Let's begin with a 69-residue minibinder and its target, a thioesterase domain-containing protein.

Our starting design: MRTLSLRFPDLGVDVDVTIDGDRYHARLTSDDDDPDDDRNARAAAMLLVEALESGNTDLARQVLEAFRN

Its target: MAERESRPLAWLGIETVKAGRGEVALEMEGRPDFADGDRIHRGFLAVLAQSALEGAIAADAVPGQAASGFDLQCNFTGVARAGERLRAVARVVHSGRRTALAECTITGPQGRLIGTATATFQPAEADG

A model of the two together, with the target as the first chain:
């Protein structure tokens, strides 16, 4: 994975644990500055999920194809706490010419379920 | 249930976020034709939306500083 990505992603410290066609596992430390009190802001969990979902879809897609639309739905039924190492595993469920669908599970230590997410992607217009 | 809609013209990104209990729903669109820049811009925009939605000015400042590079 290239380290020259945008500065916000570098700031998050998201690490790739596994990457293959249609499946990605990422990890991230639940830093205290990502938390409100002891609970990690859901936006950070959503970005972790998005990163894993986009990675899985990108690994399965035509190289260089941009996405114009991204619909992310998350259910955070558990709590991610400051100090916990978080893991997101995503895989492609469907890959078509117009739409890709992926799913992701976010877990904390010992595999504790924090949430699940699904995403759909819509390709951008091709370069002229 | 809370809904926040933001437009980020400098990033070329539109973000709609709905938060309802333990559910978080985000719809993000982009008009940039570089897939790596699109991916990163959407992530940055989503973090900024979360910071603004939560009223956390320290978080919003951190996101803006990280994105500014």
């Amino acid at each position: 994975m290239a380290e020259r990505e945008s500065r916000p992603l570098a700031w998050l410290g998201i690490e790739t644990v596994k990457a293959g066609r249609g499946e990605v596992a990422l990890e991230m430390e639940g830093r205290p500055d990502f938390a409100d009190g002891d609970r990690i802001h859901r936006g950070f969990l959503a970005v972790l999920a998005q990163s894993a979902l986009e990675g899985a879809i990108a690994a399965d897609a035509v190289p260089g194809q941009a996405a114009s639309g991204f619909d992310l739905q998350c259910n955070f039924t558990g709590v991610a706490r400051a100090g916990e190492r978080l893991r997101a595993v995503a895989r492609v469920v469907h890959s078509g010419r117009r739409t890709a669908l992926a799913e992701c599970t976010i877990t904390g230590p010992q595999g504790r379920l924090i949430g699940t997410a699904t995403a759909t992607f819509q390709p951008a217009e091709a370069d002229g | 249930m809370r809904t926040l809609s933001l437009r980020f013209p400098d990033l070329g990104v539109d973000v709609d976020v709905t938060i309802d209990g333990d559910r978080y729903h985000a719809r993000l669109t982009s008009d940039d034709d570089d897939p790596d820049d699109d991916r990163n811009a959407r992530a940055a925009a989503m973090l900024l939306v979360e910071a603004l939605e939560s009223g956390n000015t320290d978080l919003a400042r951190q996101v803006l500083e990280a994105f500014r590079n």

The binder's third strand pairs, backbone to backbone, with the target strand running from F70 to F76. Its first helix lies across target G43, V47 and E54, and its second covers target P8 and W11. Every structure and binding change here is computed from a model, not measured. We make each set of mutations on the best sequence so far, the working design.

## Design 1

We change S to R at position 30 and E to H at position 50. Binder S30 grazes target A67 and S68, while E50 sits against target H41 and G43. The predicted hold on the target is weaker. No reliable pose emerges, and we cannot separate the mutations' effects.

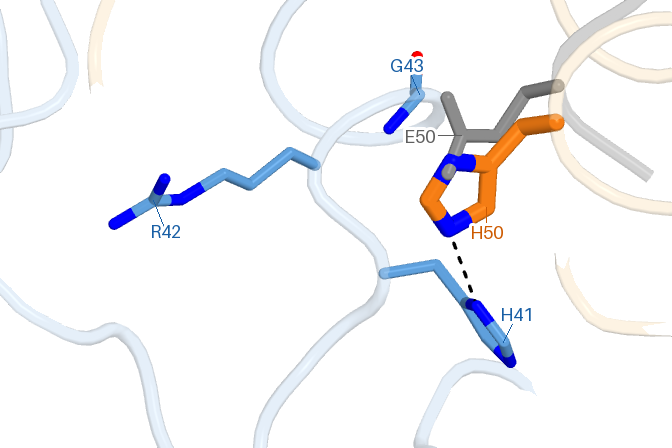
E to H at position 50, with the old side chain gray, the new orange, and target H41, R42 and G43 blue. Only one of the repeated predictions is pictured each time, with dashes for its possible hydrogen bonds; the text follows the consensus of the predictions, so the two can differ.

## Design 2

Next come A to V at position 26, which pairs with target L72, and L to I at position 47, which touches target G43, F44 and V47. Predicted binding is roughly preserved, and we keep neither. Valine adds packing against L72, and isoleucine trades G43 for target L12. Similar hydrophobic side chains seem acceptable here.

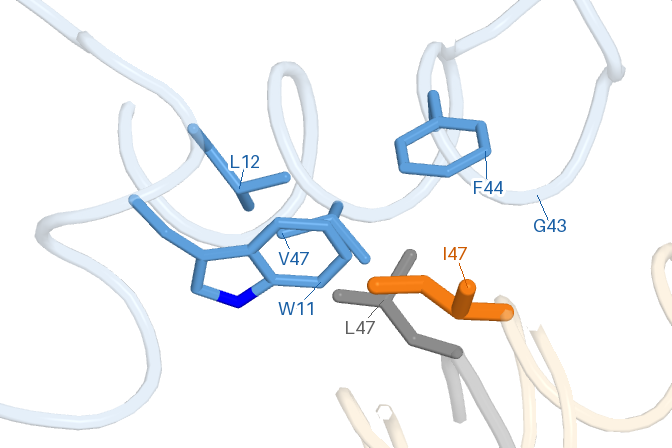
L to I at position 47, beside target L12, F44 and V47.

## Design 3

Now take Y to L at position 24 and M to P at position 46. The tyrosine contacts target G43, A46 and F76; the methionine, target A46, V47, Q50 and L72. Computed affinity falls. The binder's placement becomes uncertain; proline may disrupt the first helix, though leucine could contribute.

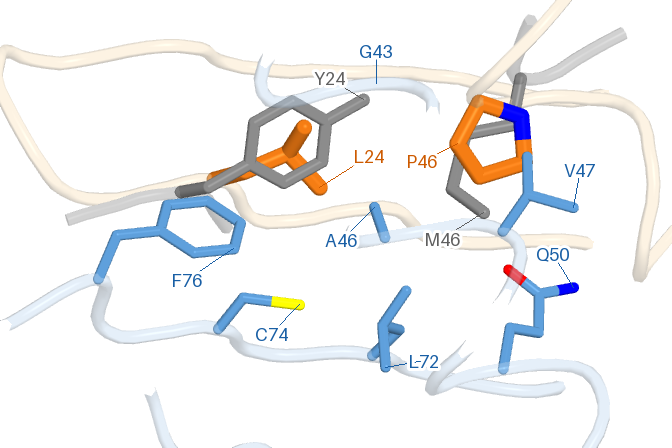
Y to L at position 24 and M to P at position 46, near target A46, L72 and F76.

## Design 4

We try D to E at position 22, which pairs with target F76, and R to E at position 27, which forms a salt bridge with target D71. The modelled interaction loses much of its strength. There is no dependable pose, but repulsion between binder E27 and target D71 is plausible.

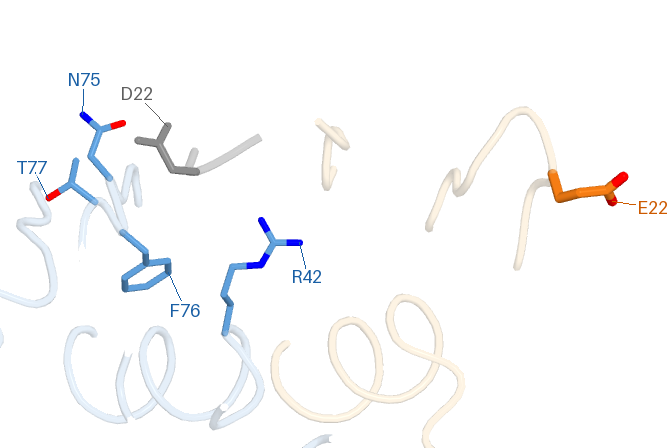
D to E at position 22, overlaid on the earlier pose beside target R42 and F76.

## Design 5

Consider A to R at position 26, whose backbone bonds to target L72. If you make this mutation, predicted binding goes down sharply. The model cannot place the binder confidently. A long, charged side chain probably fits poorly beside that leucine.

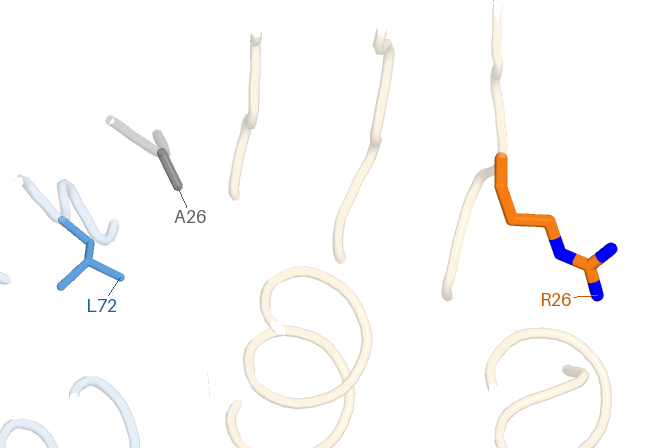
A to R at position 26, overlaid on the earlier pose beside target L72.

## Design 6

Here we change A to F at position 43, which rests on target V47. The predicted hold is essentially unchanged, so alanine stays. The ring also reaches target L9 and Q50, but binder M46 loses target Q50 and L72, so gains and losses may cancel.

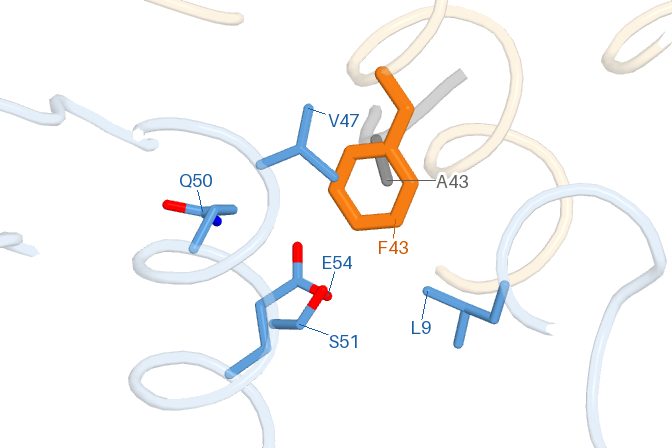
A to F at position 43, among target L9, V47 and Q50.

## Design 7

We pair R to D at position 39 with A to E at position 66. The arginine makes a salt bridge with target E54, and the alanine touches target W11. Predicted binding is impaired. Without a trustworthy pose, we can only suspect that acids suit neither the glutamate nor the aromatic ring.

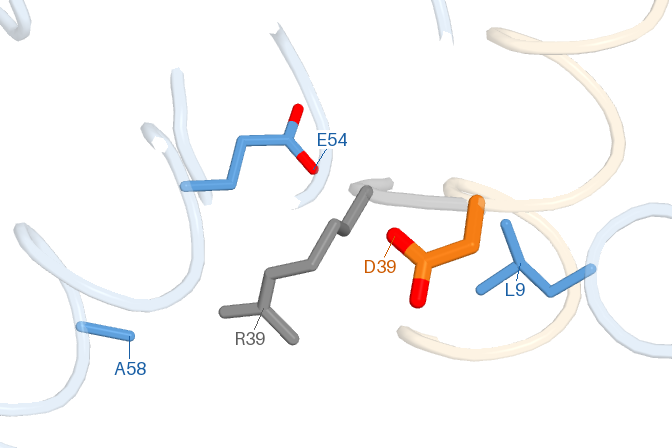
R to D at position 39, near target L9, E54 and A58.

## Design 8

Now try Y to M at position 24, where the ring lies against target G43, A46 and F76. Computed affinity rises substantially, and this becomes the working design. Methionine keeps the A46 contact and the backbone bond to target C74. Its flexible chain may fit more comfortably, but the contacts alone don't explain the gain.

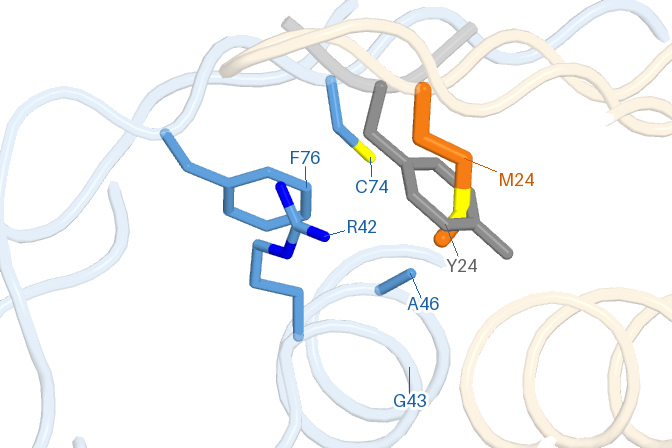
Y to M at position 24, beside target A46, C74 and F76.

## Design 9

Next is R to E at position 42. This binder arginine contacts target Q50 and F70 and forms a salt bridge with target E54. The modelled interaction keeps about the same strength, and we retain arginine. Glutamate still reaches Q50 and F70, despite sitting near E54's like charge, suggesting this bridge is dispensable.

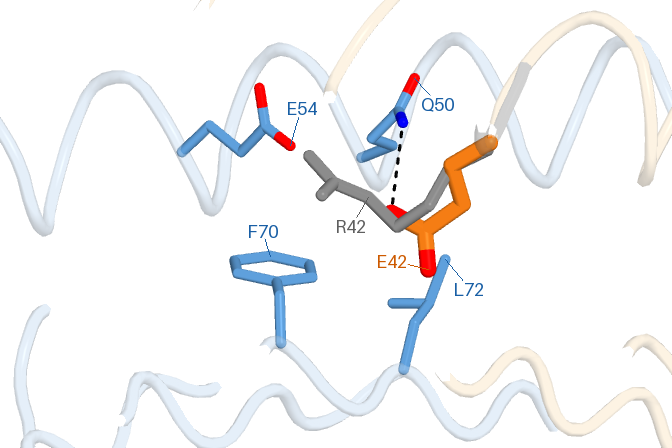
R to E at position 42, near target Q50, E54 and F70.

## Design 10

Take R to E at position 39 and E to Y at position 50, which currently form salt bridges with target E54 and R42, respectively. Make both, and predicted binding goes down. The new glutamate touches target L9 but lies near E54, while tyrosine stays against target H41, R42 and G43. Losing both charge pairs is the likely cost.

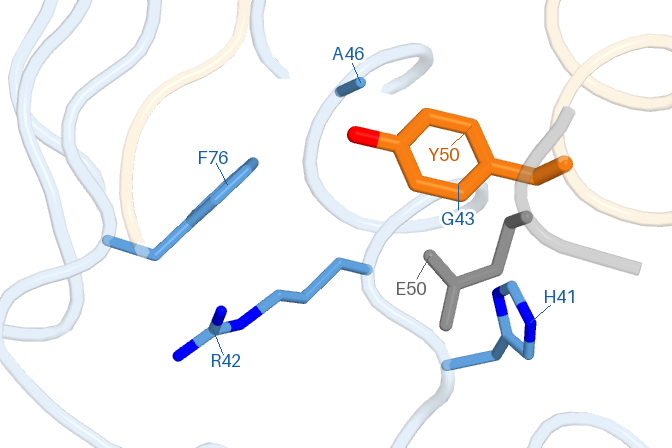
E to Y at position 50, beside target H41, R42 and G43.

## Design 11

At the binder's tail we change N to E at position 69, which just brushes target S6. The predicted hold is weaker. Glutamate only skims target P8, and such faint contacts offer no explanation.

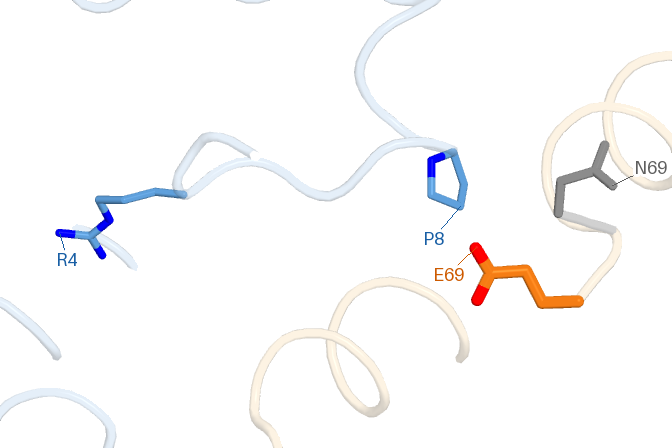
N to E at position 69, near target R4 and P8.

## Design 12

We combine A to L at position 26, opposite target L72, with D to Y at position 38, which scarcely reaches target A67. Predicted binding is severely impaired. Both new residues contact target F70, and tyrosine hydrogen-bonds to the target backbone, but binder L28 loses F70. The added bulk may displace useful packing.

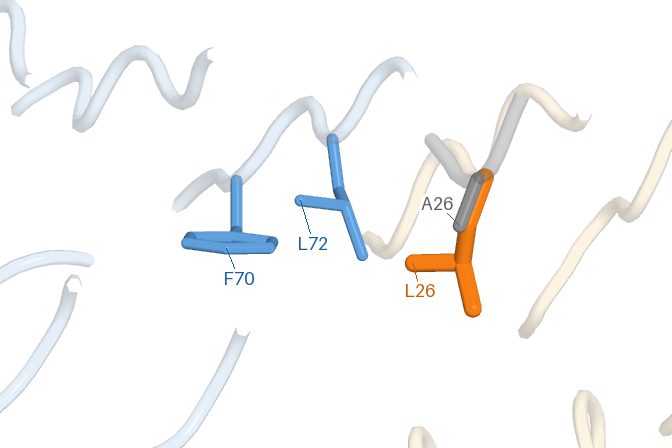
A to L at position 26, beside target F70 and L72.

## Design 13

Now come R to Q at position 42 and A to Q at position 43. The arginine engages target Q50, E54 and F70; the alanine, target V47. Computed affinity rises, and both mutations join the working design. Binder Q42 hydrogen-bonds to F70's backbone, while Q43 keeps V47 and bonds to target Q50 and S51. These neutral polar contacts may outweigh the lost salt bridge, though the credit belongs to the pair.

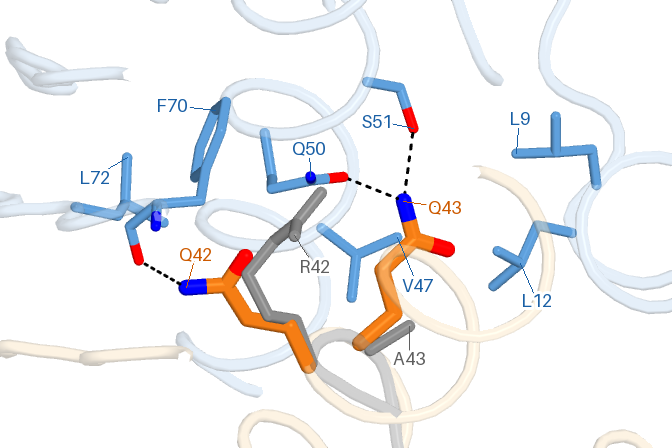
R to Q at position 42 and A to Q at position 43, among target V47, Q50, S51 and F70.

## Design 14

We try E to A at position 50, the salt-bridge partner of target R42, and A to R at position 66, against target W11. The modelled interaction loses considerable strength. Arginine still touches W11, but the new alanine reaches only target H41. The missing bridge is a likely contributor, though neither mutation is tested alone.

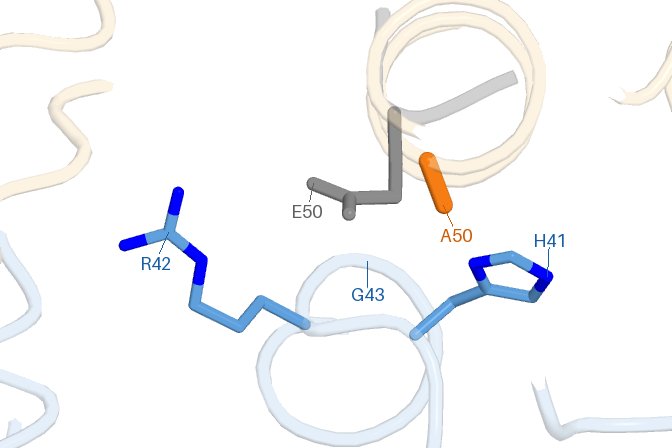
E to A at position 50, beside target H41, R42 and G43.

## Design 15

Consider D to N at position 32 and V to I at position 63. The aspartate grazes target A66 and A67, and the valine hardly meets target W11. Make these, and predicted binding goes up, so we carry both forward. Asparagine remains peripheral, while isoleucine settles against W11. Binder S54 and N56 also gain hydrogen bonds to target D36. Better coverage of the tryptophan may help, but we cannot assign the gain to one mutation.

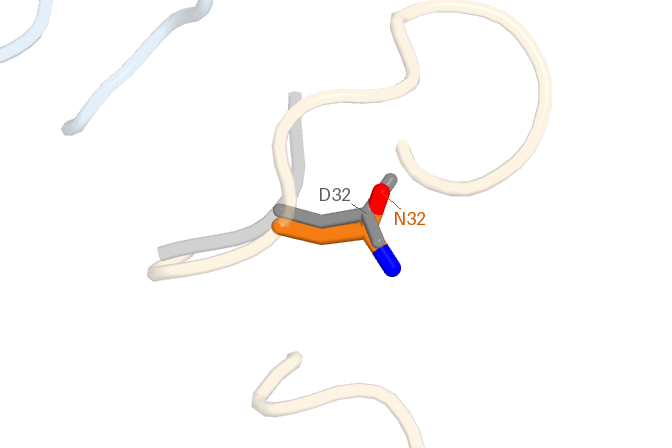
D to N at position 32, with no target residue close enough to draw.

## Design 16

Here we change A to V at position 26, paired with target L72, and L to V at position 47, against target G43, F44 and V47. The predicted hold is much weaker. Position 26 gains packing on L72, but position 47 no longer reaches target V47. Since design 2 tolerates valine at 26, the shorter side chain at 47 is the likelier cause.

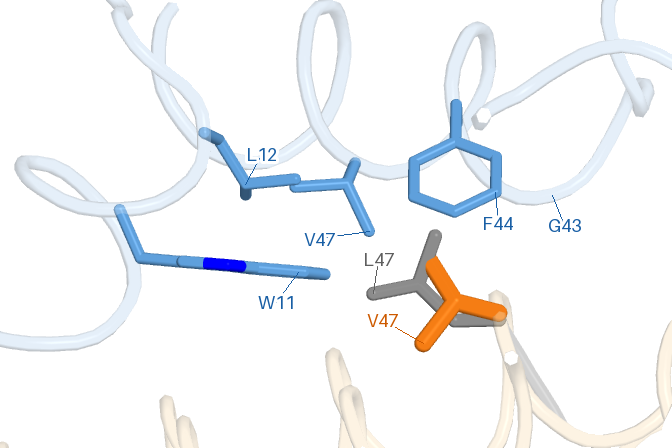
L to V at position 47, near target G43, F44 and V47.

## Design 17

Next is S to Q at position 54, where serine hydrogen-bonds to target D36. Predicted binding is about preserved, and serine stays. Glutamine leans on target H41 instead, apparently an even exchange.

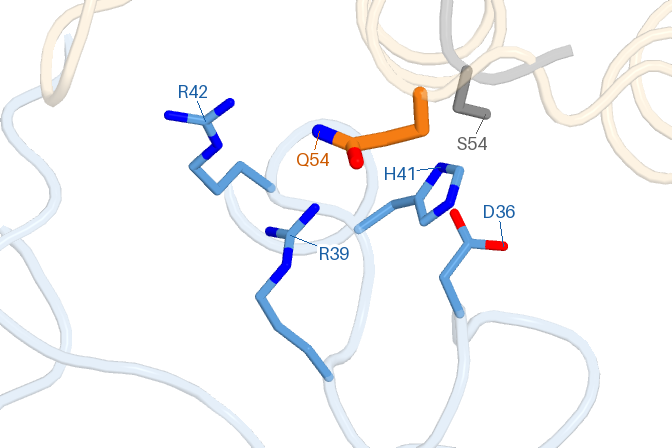
S to Q at position 54, near target D36 and H41.

## Design 18

We change A to S at position 26, the backbone partner of target L72. Computed affinity stays about where it was, so we keep alanine. Serine maintains the pairing and touches L72, probably being small enough to fit.

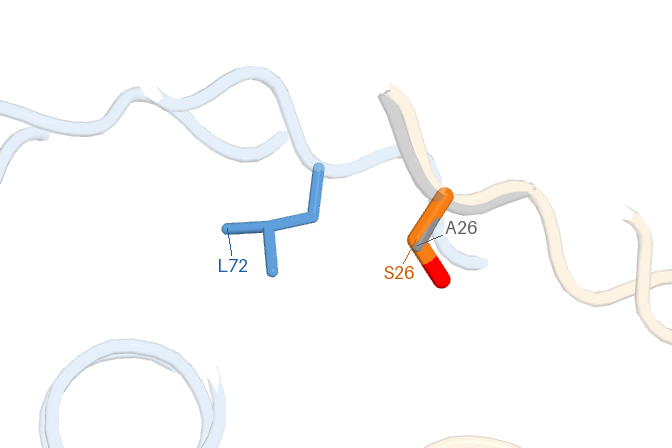
A to S at position 26, beside target L72.

## What the target asks for

The best overall is design 15, predicted to bind far better than the start, with a confidently modelled interface. It carries the new residues M24, N32, Q42, Q43 and I63.

Its sequence: MRTLSLRFPDLGVDVDVTIDGDRMHARLTSDNDDPDDDRNAQQAAMLLVEALESGNTDLARQILEAFRN

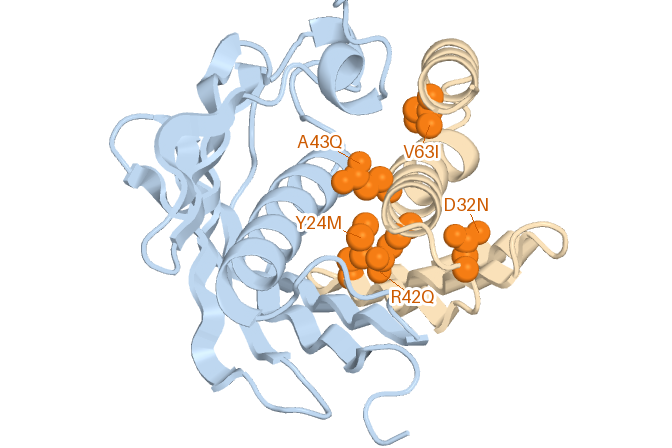
The whole final complex, with the target pale blue, the binder pale orange, and side chains that differ from the start as orange spheres.

So what do the predictions favor? First, a binder strand, positions 22 to 30, paired along target S68 to F76. Methionine at 24 gives the clearest single gain, and position 26 does best with something small: alanine, serine or perhaps valine.

Second, they favor hydrophobic cover: binder M46 and leucine or isoleucine at 47 over target V47, with binder I63 and A66 on target W11. Around that sit matched polar partners: the glutamine pair at 42 and 43, binder R39 facing target E54, binder E50 facing target R42, and binder R27 facing target D71.

They disfavor arginine at 26 and, for unclear reasons, glutamate at 69. With less certainty, because these mutations come in pairs, they also argue against added bulk near target F70, proline at 46, a shorter side chain at 47, charge at 66, acids at 27 or 39, and giving up the glutamate at 50.